# Shaping an antibody interface with PurS

The target was PurS, a subunit of phosphoribosylformylglycinamidine synthase from Chitinophagaceae, represented by this sequence: MTYTVQVKVMPLKELLDPQGKAVMGGLQNLGLGNIQDVRVGKNITLQVEANTPDQAKAIAEEASKKLLANPVMEYFEVVIS

The starting design was an antibody Fv: VH: QVQLVQSGAEVKKPGSSVKVSCKASGGSLSDYLISWVRQAPGQGLEWMGWISPYDGKTNYAQKFQGRVIITADESSNTAYMELNSLKSEDTAVYYCAKIDLGSNSIFGHDSTLGFDIWGQGTMVTVSS VL: DIVLTQTPLSLPVSLGDQASISCRSSQSLDSGPGNTYLHWYLQKPGQSPKLLIYKVSNRDSGVPDRFSGSGSGTDFTLKISRVEAEDLGVYFCSQVQRLLRTTFGAGTKLELK

Structure prediction before any mutation:
Amino acid sequence: MTYTVQVKVMPLKELLDPQGKAVMGGLQNLGLGNIQDVRVGKNITLQVEANTPDQAKAIAEEASKKLLANPVMEYFEVVIS
Amino acid sequence: QVQLVQSGAEVKKPGSSVKVSCKASGGSLSDYLISWVRQAPGQGLEWMGWISPYDGKTNYAQKFQGRVIITADESSNTAYMELNSLKSEDTAVYYCAKIDLGSNSIFGHDSTLGFDIWGQGTMVTVSS
Amino acid sequence: DIVLTQTPLSLPVSLGDQASISCRSSQSLDSGPGNTYLHWYLQKPGQSPKLLIYKVSNRDSGVPDRFSGSGSGTDFTLKISRVEAEDLGVYFCSQVQRLLRTTFGAGTKLELK
Repeated sequence: MTYTVQVKVMPLKELLDPQGKAVMGGLQNLGLGNIQDVRVGKNITLQVEANTPDQAKAIAEEASKKLLANPVMEYFEVVIS
Repeated sequence: QVQLVQSGAEVKKPGSSVKVSCKASGGSLSDYLISWVRQAPGQGLEWMGWISPYDGKTNYAQKFQGRVIITADESSNTAYMELNSLKSEDTAVYYCAKIDLGSNSIFGHDSTLGFDIWGQGTMVTVSS
Repeated sequence: DIVLTQTPLSLPVSLGDQASISCRSSQSLDSGPGNTYLHWYLQKPGQSPKLLIYKVSNRDSGVPDRFSGSGSGTDFTLKISRVEAEDLGVYFCSQVQRLLRTTFGAGTKLELK
């Protein structure tokens, strides 16, 4: 059975996000000065062949640890839709 | 082009404290993570910790936890490293260095996470 | 903390020699493709360290192509194909782990025979 799994990858909360700062600066230059902070991540959609939702989630977690997230700078969350 | 300029050499007695400054020019300190690294005479490099001047968050090496305080003053564009309860083995050159977190692009980052810019170093001598 | 062991600690050379420096980590530095934060620095006499090679094999801006880095897992090597006088100094490897915590090797002094 094929499950749709979402993997959200974000910069570690303790770390400065240079992309987020650049986006915030760009938005402020466009007149959106009320935006006080921006943090940028990735949402990665997987189609996973598995027998159960829990198995699909475990496969996505393994993919996240091996490739989708950089553990030096990022964390991830796995969500089944 | 960012440059880091540090305060001058210091001579201290055991048990006292030292506070070394690191002033950035050619860029805003709040755009960077600033690390402190020391080098005892004839010895290697030892990472002490970093600060994010944007929000004041710090991360310290375990060896210095409880003795080091790293701060930043955005208005003077200066980071500081304070080391308390000095001992003779704290005699070293103390460097500040910028961590390369990548580009200021809205399309992504290409970071090395290396120390790409270093201050000139500050000699701290601890002697009785 | 991850311990980095450099060998040799002293490397006497003649100008024009090839030179090779080893850095071995106490645990794997592999964190996925492109995520091995093993760096090399050169500290010339009387100067601050300078970034030389980042992420195993990438030369920093202005670094001559006679410098090359390689390795994976726990074993890493810096090579200089033909040593020049400006290459003399102390070479440090470093690693960066989660939350940008950093450690350094003890250094390798490249010096004339």

The site combined a loop and helix spanning target L12 to M24 with a second segment, K66 to Y75. It offered hydrophobic side chains at L15, P71, V72 and M73, alongside polar N70 and charged E14 and K21. The heavy chain (HC) mainly faced the first segment, while the light chain (LC) covered the second and reached across to L12, E14 and L15.

Binder residues carry HC or LC throughout, and unprefixed residues belong to the target. Numbering is sequential along each chain and follows no antibody scheme. All structures and effects on binding were computed rather than measured, with each verdict reflecting how a structure prediction model rated the interface.

## The light-chain loops and their heavy-chain neighbours

The first mutant was HC Y32V + LC S31L + LC R98L. Originally, HC Y32 grazed L16, LC S31 lay against P71, and LC R98 rested on L12 while hydrogen bonding to the backbone of P71 and E74. Predicted binding was much weaker. HC V32 and LC L31 kept the earlier contacts, and HC L113 gained V72, but LC L98 only brushed L12, P71 and V72. Losing the arginine's hydrogen bonds may have contributed, although that change was not isolated.

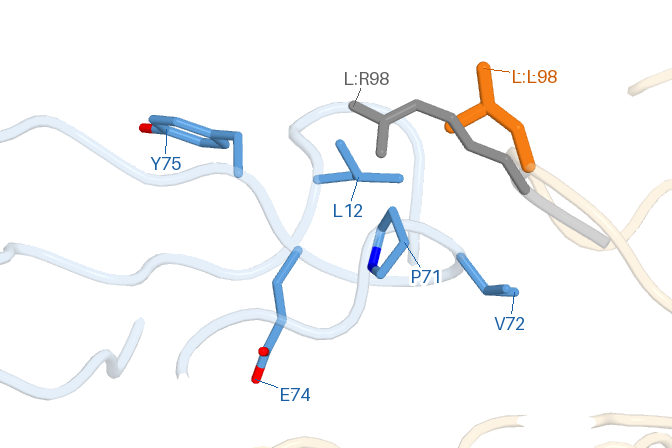
LC R98L is shown with the old side chain in gray, the new one in orange, and target L12, P71, V72 and E74 in blue. In every panel, a dashed line is a polar contact in that particular model; only those that persist from model to model count as bonds in the text.

HC W50L + HC S105V + HC L113W, also made from the starting design, replaced residues that respectively covered L15, skimmed Q19 and leaned on M73. The mutant was predicted to bind far more weakly. It could not be placed reliably on the target. Stripping an aromatic ring from L15 or crowding M73 with tryptophan could each have been responsible.

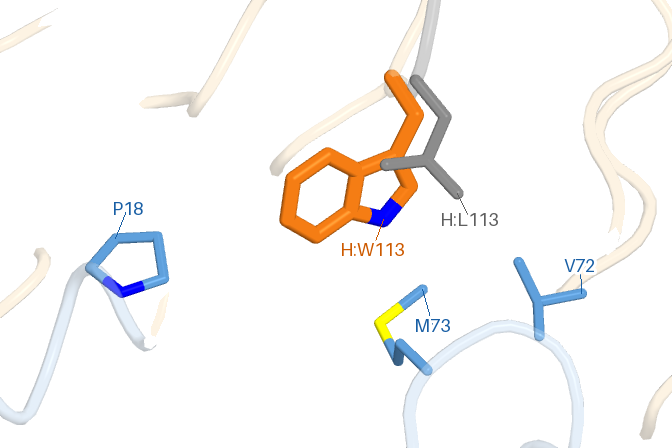
HC L113W is shown near target P18, V72 and M73.

LC S31Y + LC R98V + LC L100F altered the serine against P71, the arginine bonded to the target backbone, and a leucine against L15. Predicted binding was stronger, and this mutant became the running best. LC Y31 covered both P71 and V72, while LC F100 spanned L15, V72 and M73. LC V98 made only glancing contacts, and HC L101 left L16. Broader aromatic coverage of the hydrophobic patch probably outweighed the lost hydrogen bonds.

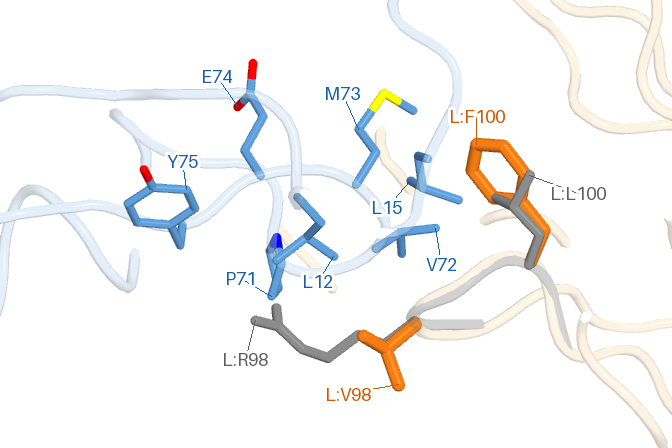
LC R98V and LC L100F are shown with target L12, L15, P71, V72, M73 and E74.

LC L99E replaced a leucine that nestled against L12, E14 and L15 and shared a backbone hydrogen bond with V72. This single mutation made predicted binding much weaker. The glutamate lost those interactions and brought its negative charge close to E14, suggesting that repulsion compounded the loss of hydrophobic packing.

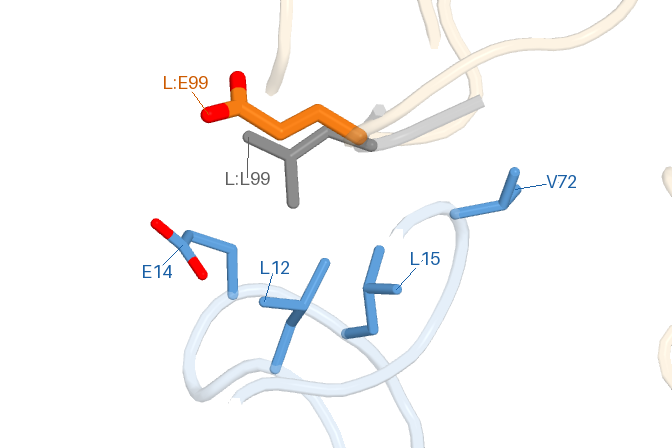
LC L99E is shown among target L12, E14, L15 and V72.

In HC Y54N + HC S105D + LC Y37L, the outgoing HC tyrosine lay against L16 and K21, the serine grazed Q19, and the LC tyrosine touched V72 and hydrogen bonded to N70. Much weaker binding was predicted. No dependable arrangement of the complex emerged, so the removal of both aromatic rings remained only a plausible explanation.

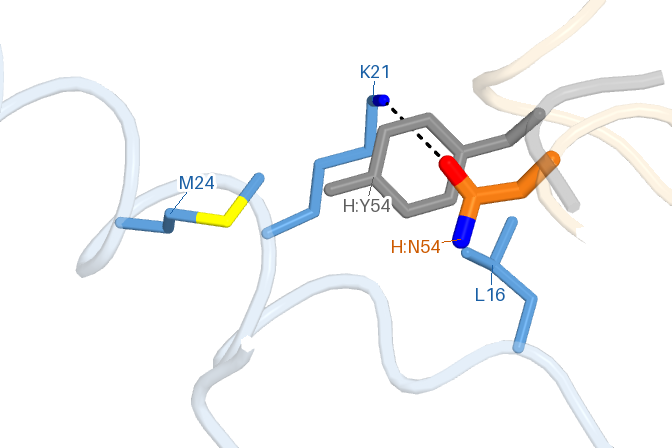
HC Y54N is shown beside target L16, K21 and M24.

## The surface around target N70, P71 and V72

LC Y37F removed just the hydroxyl from the tyrosine that bonded to N70 and rested on V72. Predicted binding became far weaker, and the binder's position was uncertain. Because phenylalanine retains the ring, the result pointed to the hydroxyl, and probably its bond to N70, as an important anchor.

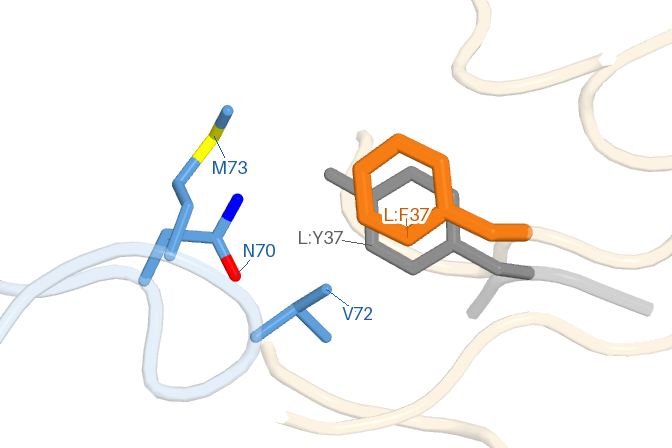
LC Y37F is shown with target N70, V72 and M73.

LC Y31S returned the tyrosine covering P71 and V72 to the original serine. The computed binding was much weaker than that of the running best. Serine still met P71 but no longer reached V72. This reversion isolated a benefit of LC Y31, most likely the ability of its ring to cover both hydrophobic residues.

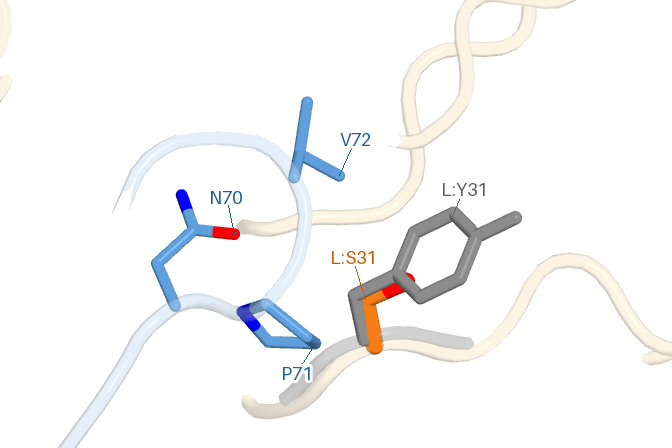
LC Y31S is shown next to target N70, P71 and V72.

The next mutant was HC F107W + LC N35Y + LC L99I. HC F107 had no consistent target partner, LC N35 touched and hydrogen bonded to N70, and LC L99 contacted L12, E14, L15 and the V72 backbone. Binding was predicted to be weaker. HC W107 merely brushed K42 and L68, and LC Y35 stayed against N70 without the hydrogen bond. LC I99 kept E14 and the backbone bond but lost L12 and L15, perhaps because isoleucine branches closer to the main chain. Either light-chain loss could have mattered.

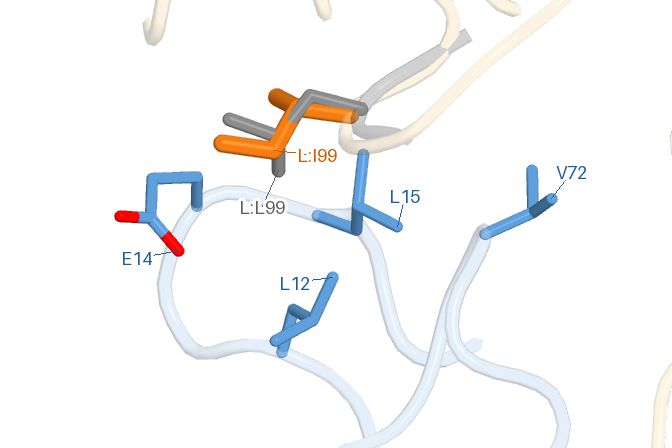
LC L99I is shown with target L12, E14, L15 and V72.

LC Y31F + LC N35R + LC Y37F changed the ring over P71 and V72 together with both residues bonded to N70. The result was far weaker predicted binding. The phenylalanines preserved the hydrophobic contacts, and LC R35 lay against N70 while bonding to the backbone of L67 and A69. The hydrogen bonds to N70 were gone, however, and the new ones apparently did not compensate, in keeping with LC Y37F alone.

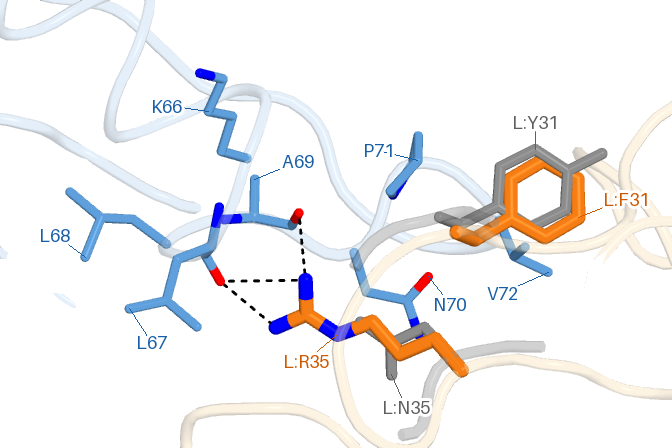
LC N35R and LC Y31F are shown along the target segment from K66 to V72.

HC H109K + LC Q97V + LC V98L involved only light contacts: the histidine with M73, the glutamine with V72, and the valine with L12, P71 and V72. Predicted binding was much weaker. Each replacement grazed the same residues as before, so the contacts did not explain the result.

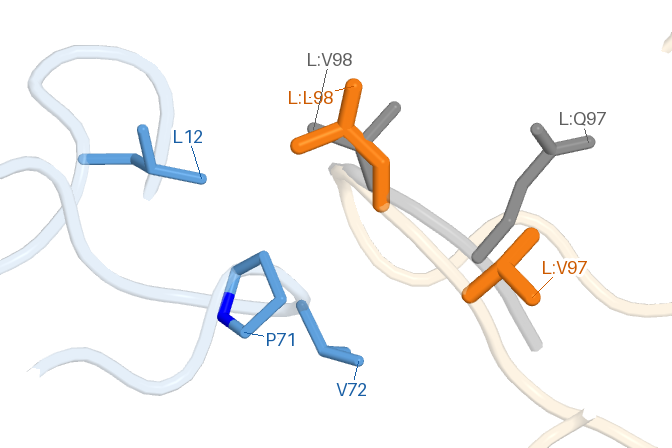
LC V98L and LC Q97V are shown near target L12, P71 and V72.

LC F100Y added a hydroxyl to the ring spanning L15, V72 and M73. Stronger binding was predicted, and the mutation joined LC Y31 and LC V98 in the running best. The tyrosine kept the same partners, leaving no evident cause for the gain. Its polar tip may have suited a partly exposed edge of the patch.

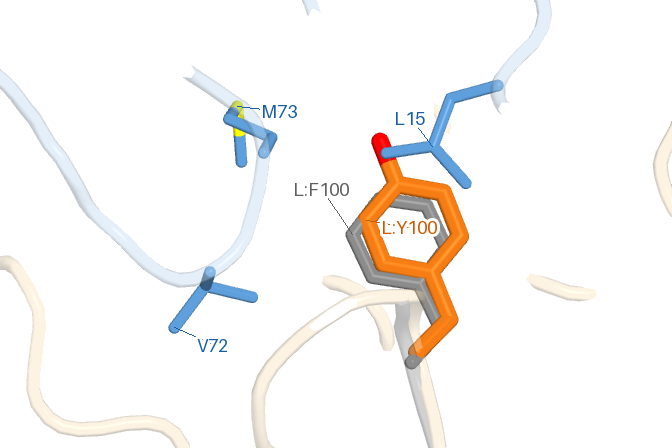
LC F100Y is shown against target L15, V72 and M73.

## The target helix at P18 to M24 and the surrounding loops

In HC G108N + HC H109W + LC G32Y, the original HC glycine skimmed Q19, the histidine by now rested on P18, and the LC glycine grazed K66. This combination gave weaker predicted binding. HC N108 had no lasting contact, but HC W109 covered P18, Q19 and A22, LC Y32 met L67, A69 and N70, and LC Y37 gained M73. Meanwhile, LC N35 lost both its packing and its hydrogen bond with N70. The added bulk may have displaced an interaction worth more than the new contacts.

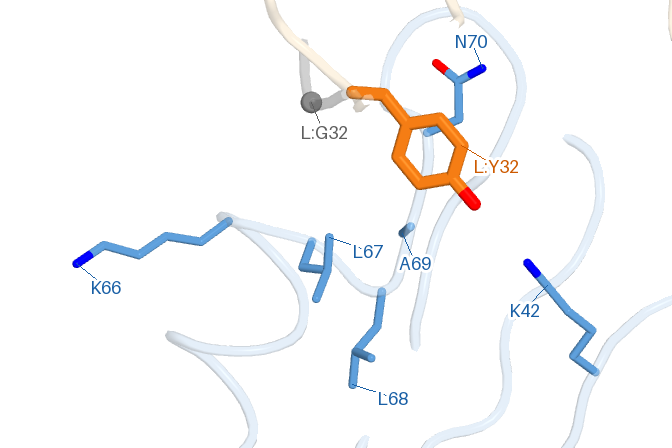
LC G32Y is shown with target K42 and the segment from K66 to N70.

HC I106F + LC V96I + LC L99Y enlarged an isoleucine that touched A22 and had a backbone hydrogen bond to Q19, a valine skirting V72, and the leucine against L12, E14 and L15. Modelled binding was weaker. HC F106 added V23, LC I96 still skirted V72, and the backbone bonds survived, but LC Y99 lost L15. That loss, also seen with LC I99, suggested that leucine fitted this position particularly well, although neither substitution was tested alone.

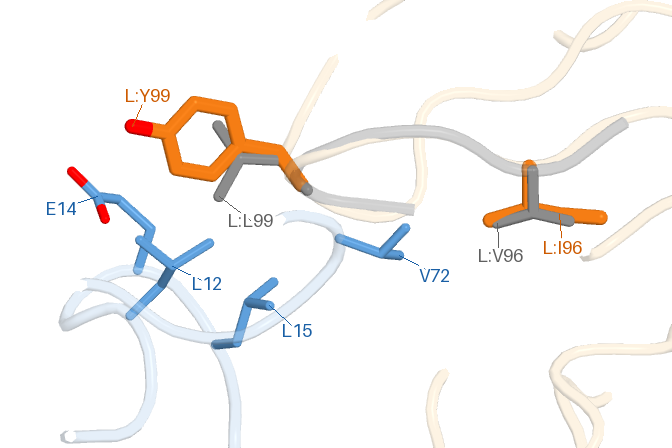
LC L99Y and LC V96I are shown beside target L12, E14, L15 and V72.

HC D31G + HC L113G + LC G32P replaced an aspartate salt-bridged to K21, a leucine then only brushing V72 and M73, and the glycine near K66. Predicted binding was far weaker. HC G31 only grazed L16, and HC G113 had no stable partner. LC P32 met K66, L67, A69 and P71, while HC L101 settled against L16 and LC V98 against P71. These gains were probably outweighed by the loss of the salt bridge, the HC S30 bond to K21, the LC N35 bond to N70 and the LC P33 contact with L67.

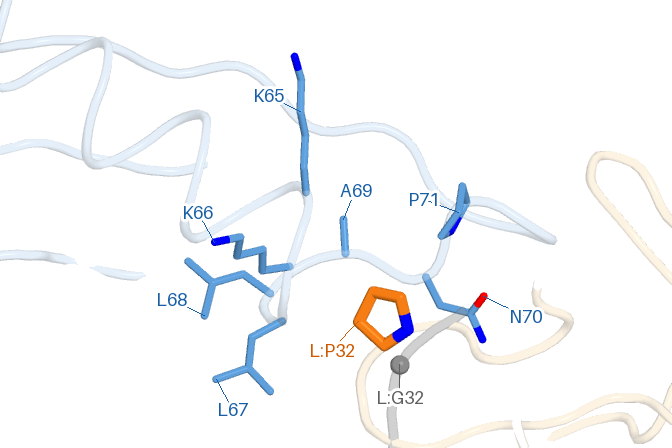
LC G32P is shown along the target segment from K65 to P71.

HC I106T + LC Y31R + LC Y100E changed the isoleucine at Q19 and A22, the tyrosine over P71 and V72, and the tyrosine across L15, V72 and M73. The prediction was for much weaker binding. The complex could not be modelled with confidence, but placing charges against the hydrophobic patch was a likely liability, since burying a charge strips away its water.

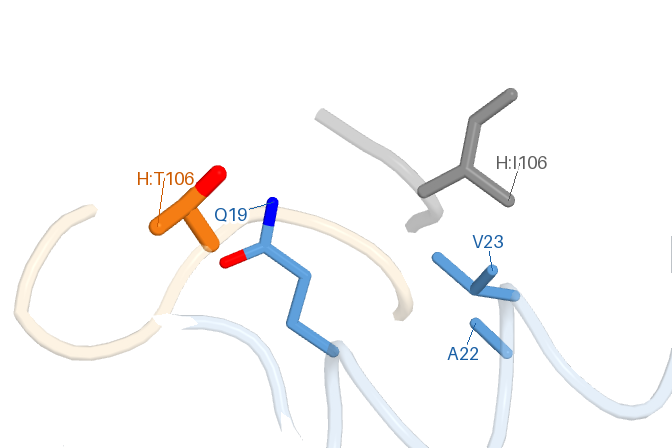
HC I106T is shown laid onto the earlier design's pose, near target Q19, A22 and V23.

HC Y54R + HC S105D + LC N35L exchanged the ring against L16 and K21, a serine grazing Q19 and A22, and the asparagine bonded to N70. Binding was again predicted to be much weaker. HC R54 lost L16 and put a positive charge against K21, HC D105 made no persistent contact, and LC L35 touched N70 without bonding to it. HC S30 also lost its bond to K21, although HC D31 gained packing there and HC L113 regained M73. Repulsion and lost hydrogen bonds plausibly acted together.

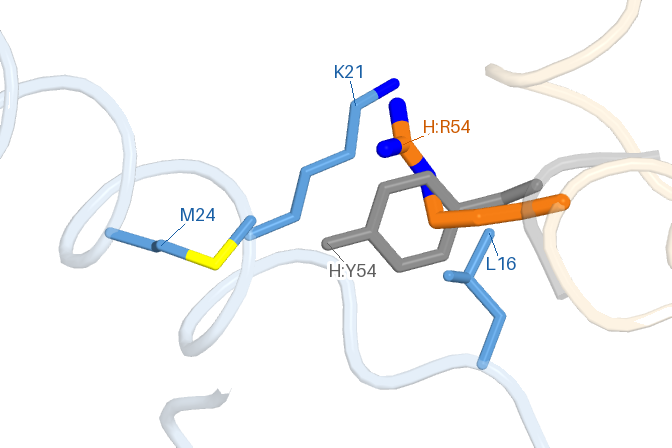
HC Y54R is shown with target L16, K21 and M24.

HC S30D + HC S103N + LC V98R altered a serine with a backbone hydrogen bond to K21, another with no regular target contact, and the valine lightly touching L12, P71 and V72. Predicted binding was stronger, and all three mutations were carried forward. HC D30 kept the backbone bond, and HC N103 remained without a partner. The restored LC R98 again rested on L12 and bonded to the backbone of P71 and E74, now alongside LC Y31 and LC Y100. Those recovered bonds offered a likely explanation, though extra negative charge near K21 may also have helped, and the contributions were not separated.

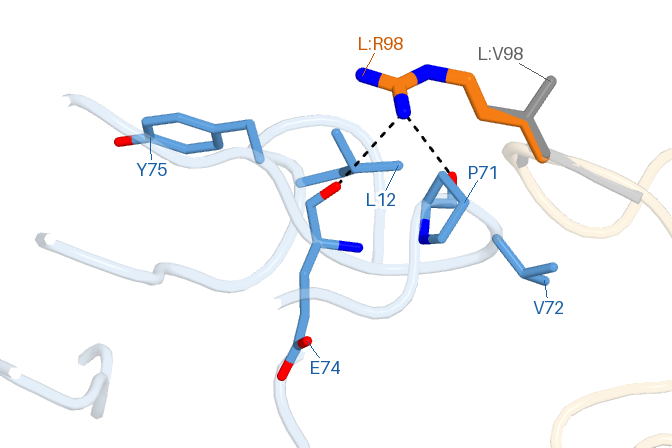
LC V98R is shown with target L12, P71, V72, E74 and Y75.

## The interface as a whole

The overall best design differed from the start by HC S30D + HC S103N + LC S31Y + LC L100Y. Its interface was modelled with confidence, and its predicted binding was much stronger than that of the starting design.

Its sequence was: VH: QVQLVQSGAEVKKPGSSVKVSCKASGGSLDDYLISWVRQAPGQGLEWMGWISPYDGKTNYAQKFQGRVIITADESSNTAYMELNSLKSEDTAVYYCAKIDLGNNSIFGHDSTLGFDIWGQGTMVTVSS VL: DIVLTQTPLSLPVSLGDQASISCRSSQSLDYGPGNTYLHWYLQKPGQSPKLLIYKVSNRDSGVPDRFSGSGSGTDFTLKISRVEAEDLGVYFCSQVQRLYRTTFGAGTKLELK

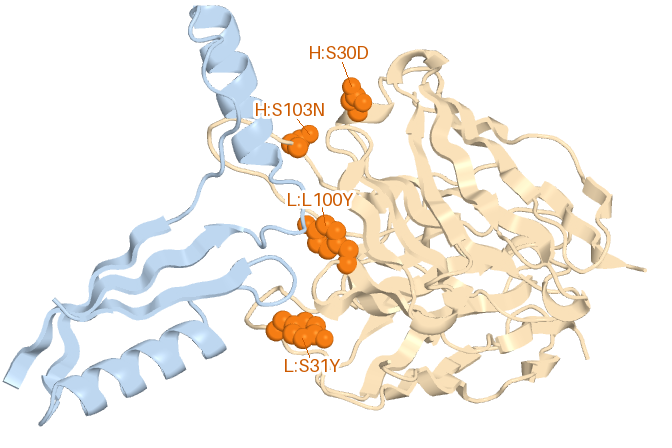
The whole final complex is shown with the target in pale blue, the binder in pale orange, and side chains that differ from the start as orange spheres.

The predictions favored aromatic coverage of the target's hydrophobic patch, with LC Y31 over P71 and V72 and LC Y100 over L15, V72 and M73. Beside them, LC L99 supplied the preferred fit against L12, E14 and L15. The favored polar partners were LC Y37 and LC N35 for N70, with the clearest evidence for the tyrosine hydroxyl. LC R98 was dispensable but probably useful for bonding to the target backbone. On the heavy chain, the best design retained acidic HC D31 at K21, aromatic HC W50 and HC Y54 at L15 and L16, and hydrophobic HC I106 at A22 and V23, although these positions were varied only in combinations.

The predictions disfavored negative charge beside E14, positive charge beside K21, charged residues on the hydrophobic patch, and the removal of contacting rings. Mutants that enlarged LC G32 gained packing but disturbed the bonding to N70 and were predicted to bind more weakly. Added hydrophobic coverage was favored only where the hydrogen bonds to N70 and the salt bridge to K21 remained intact.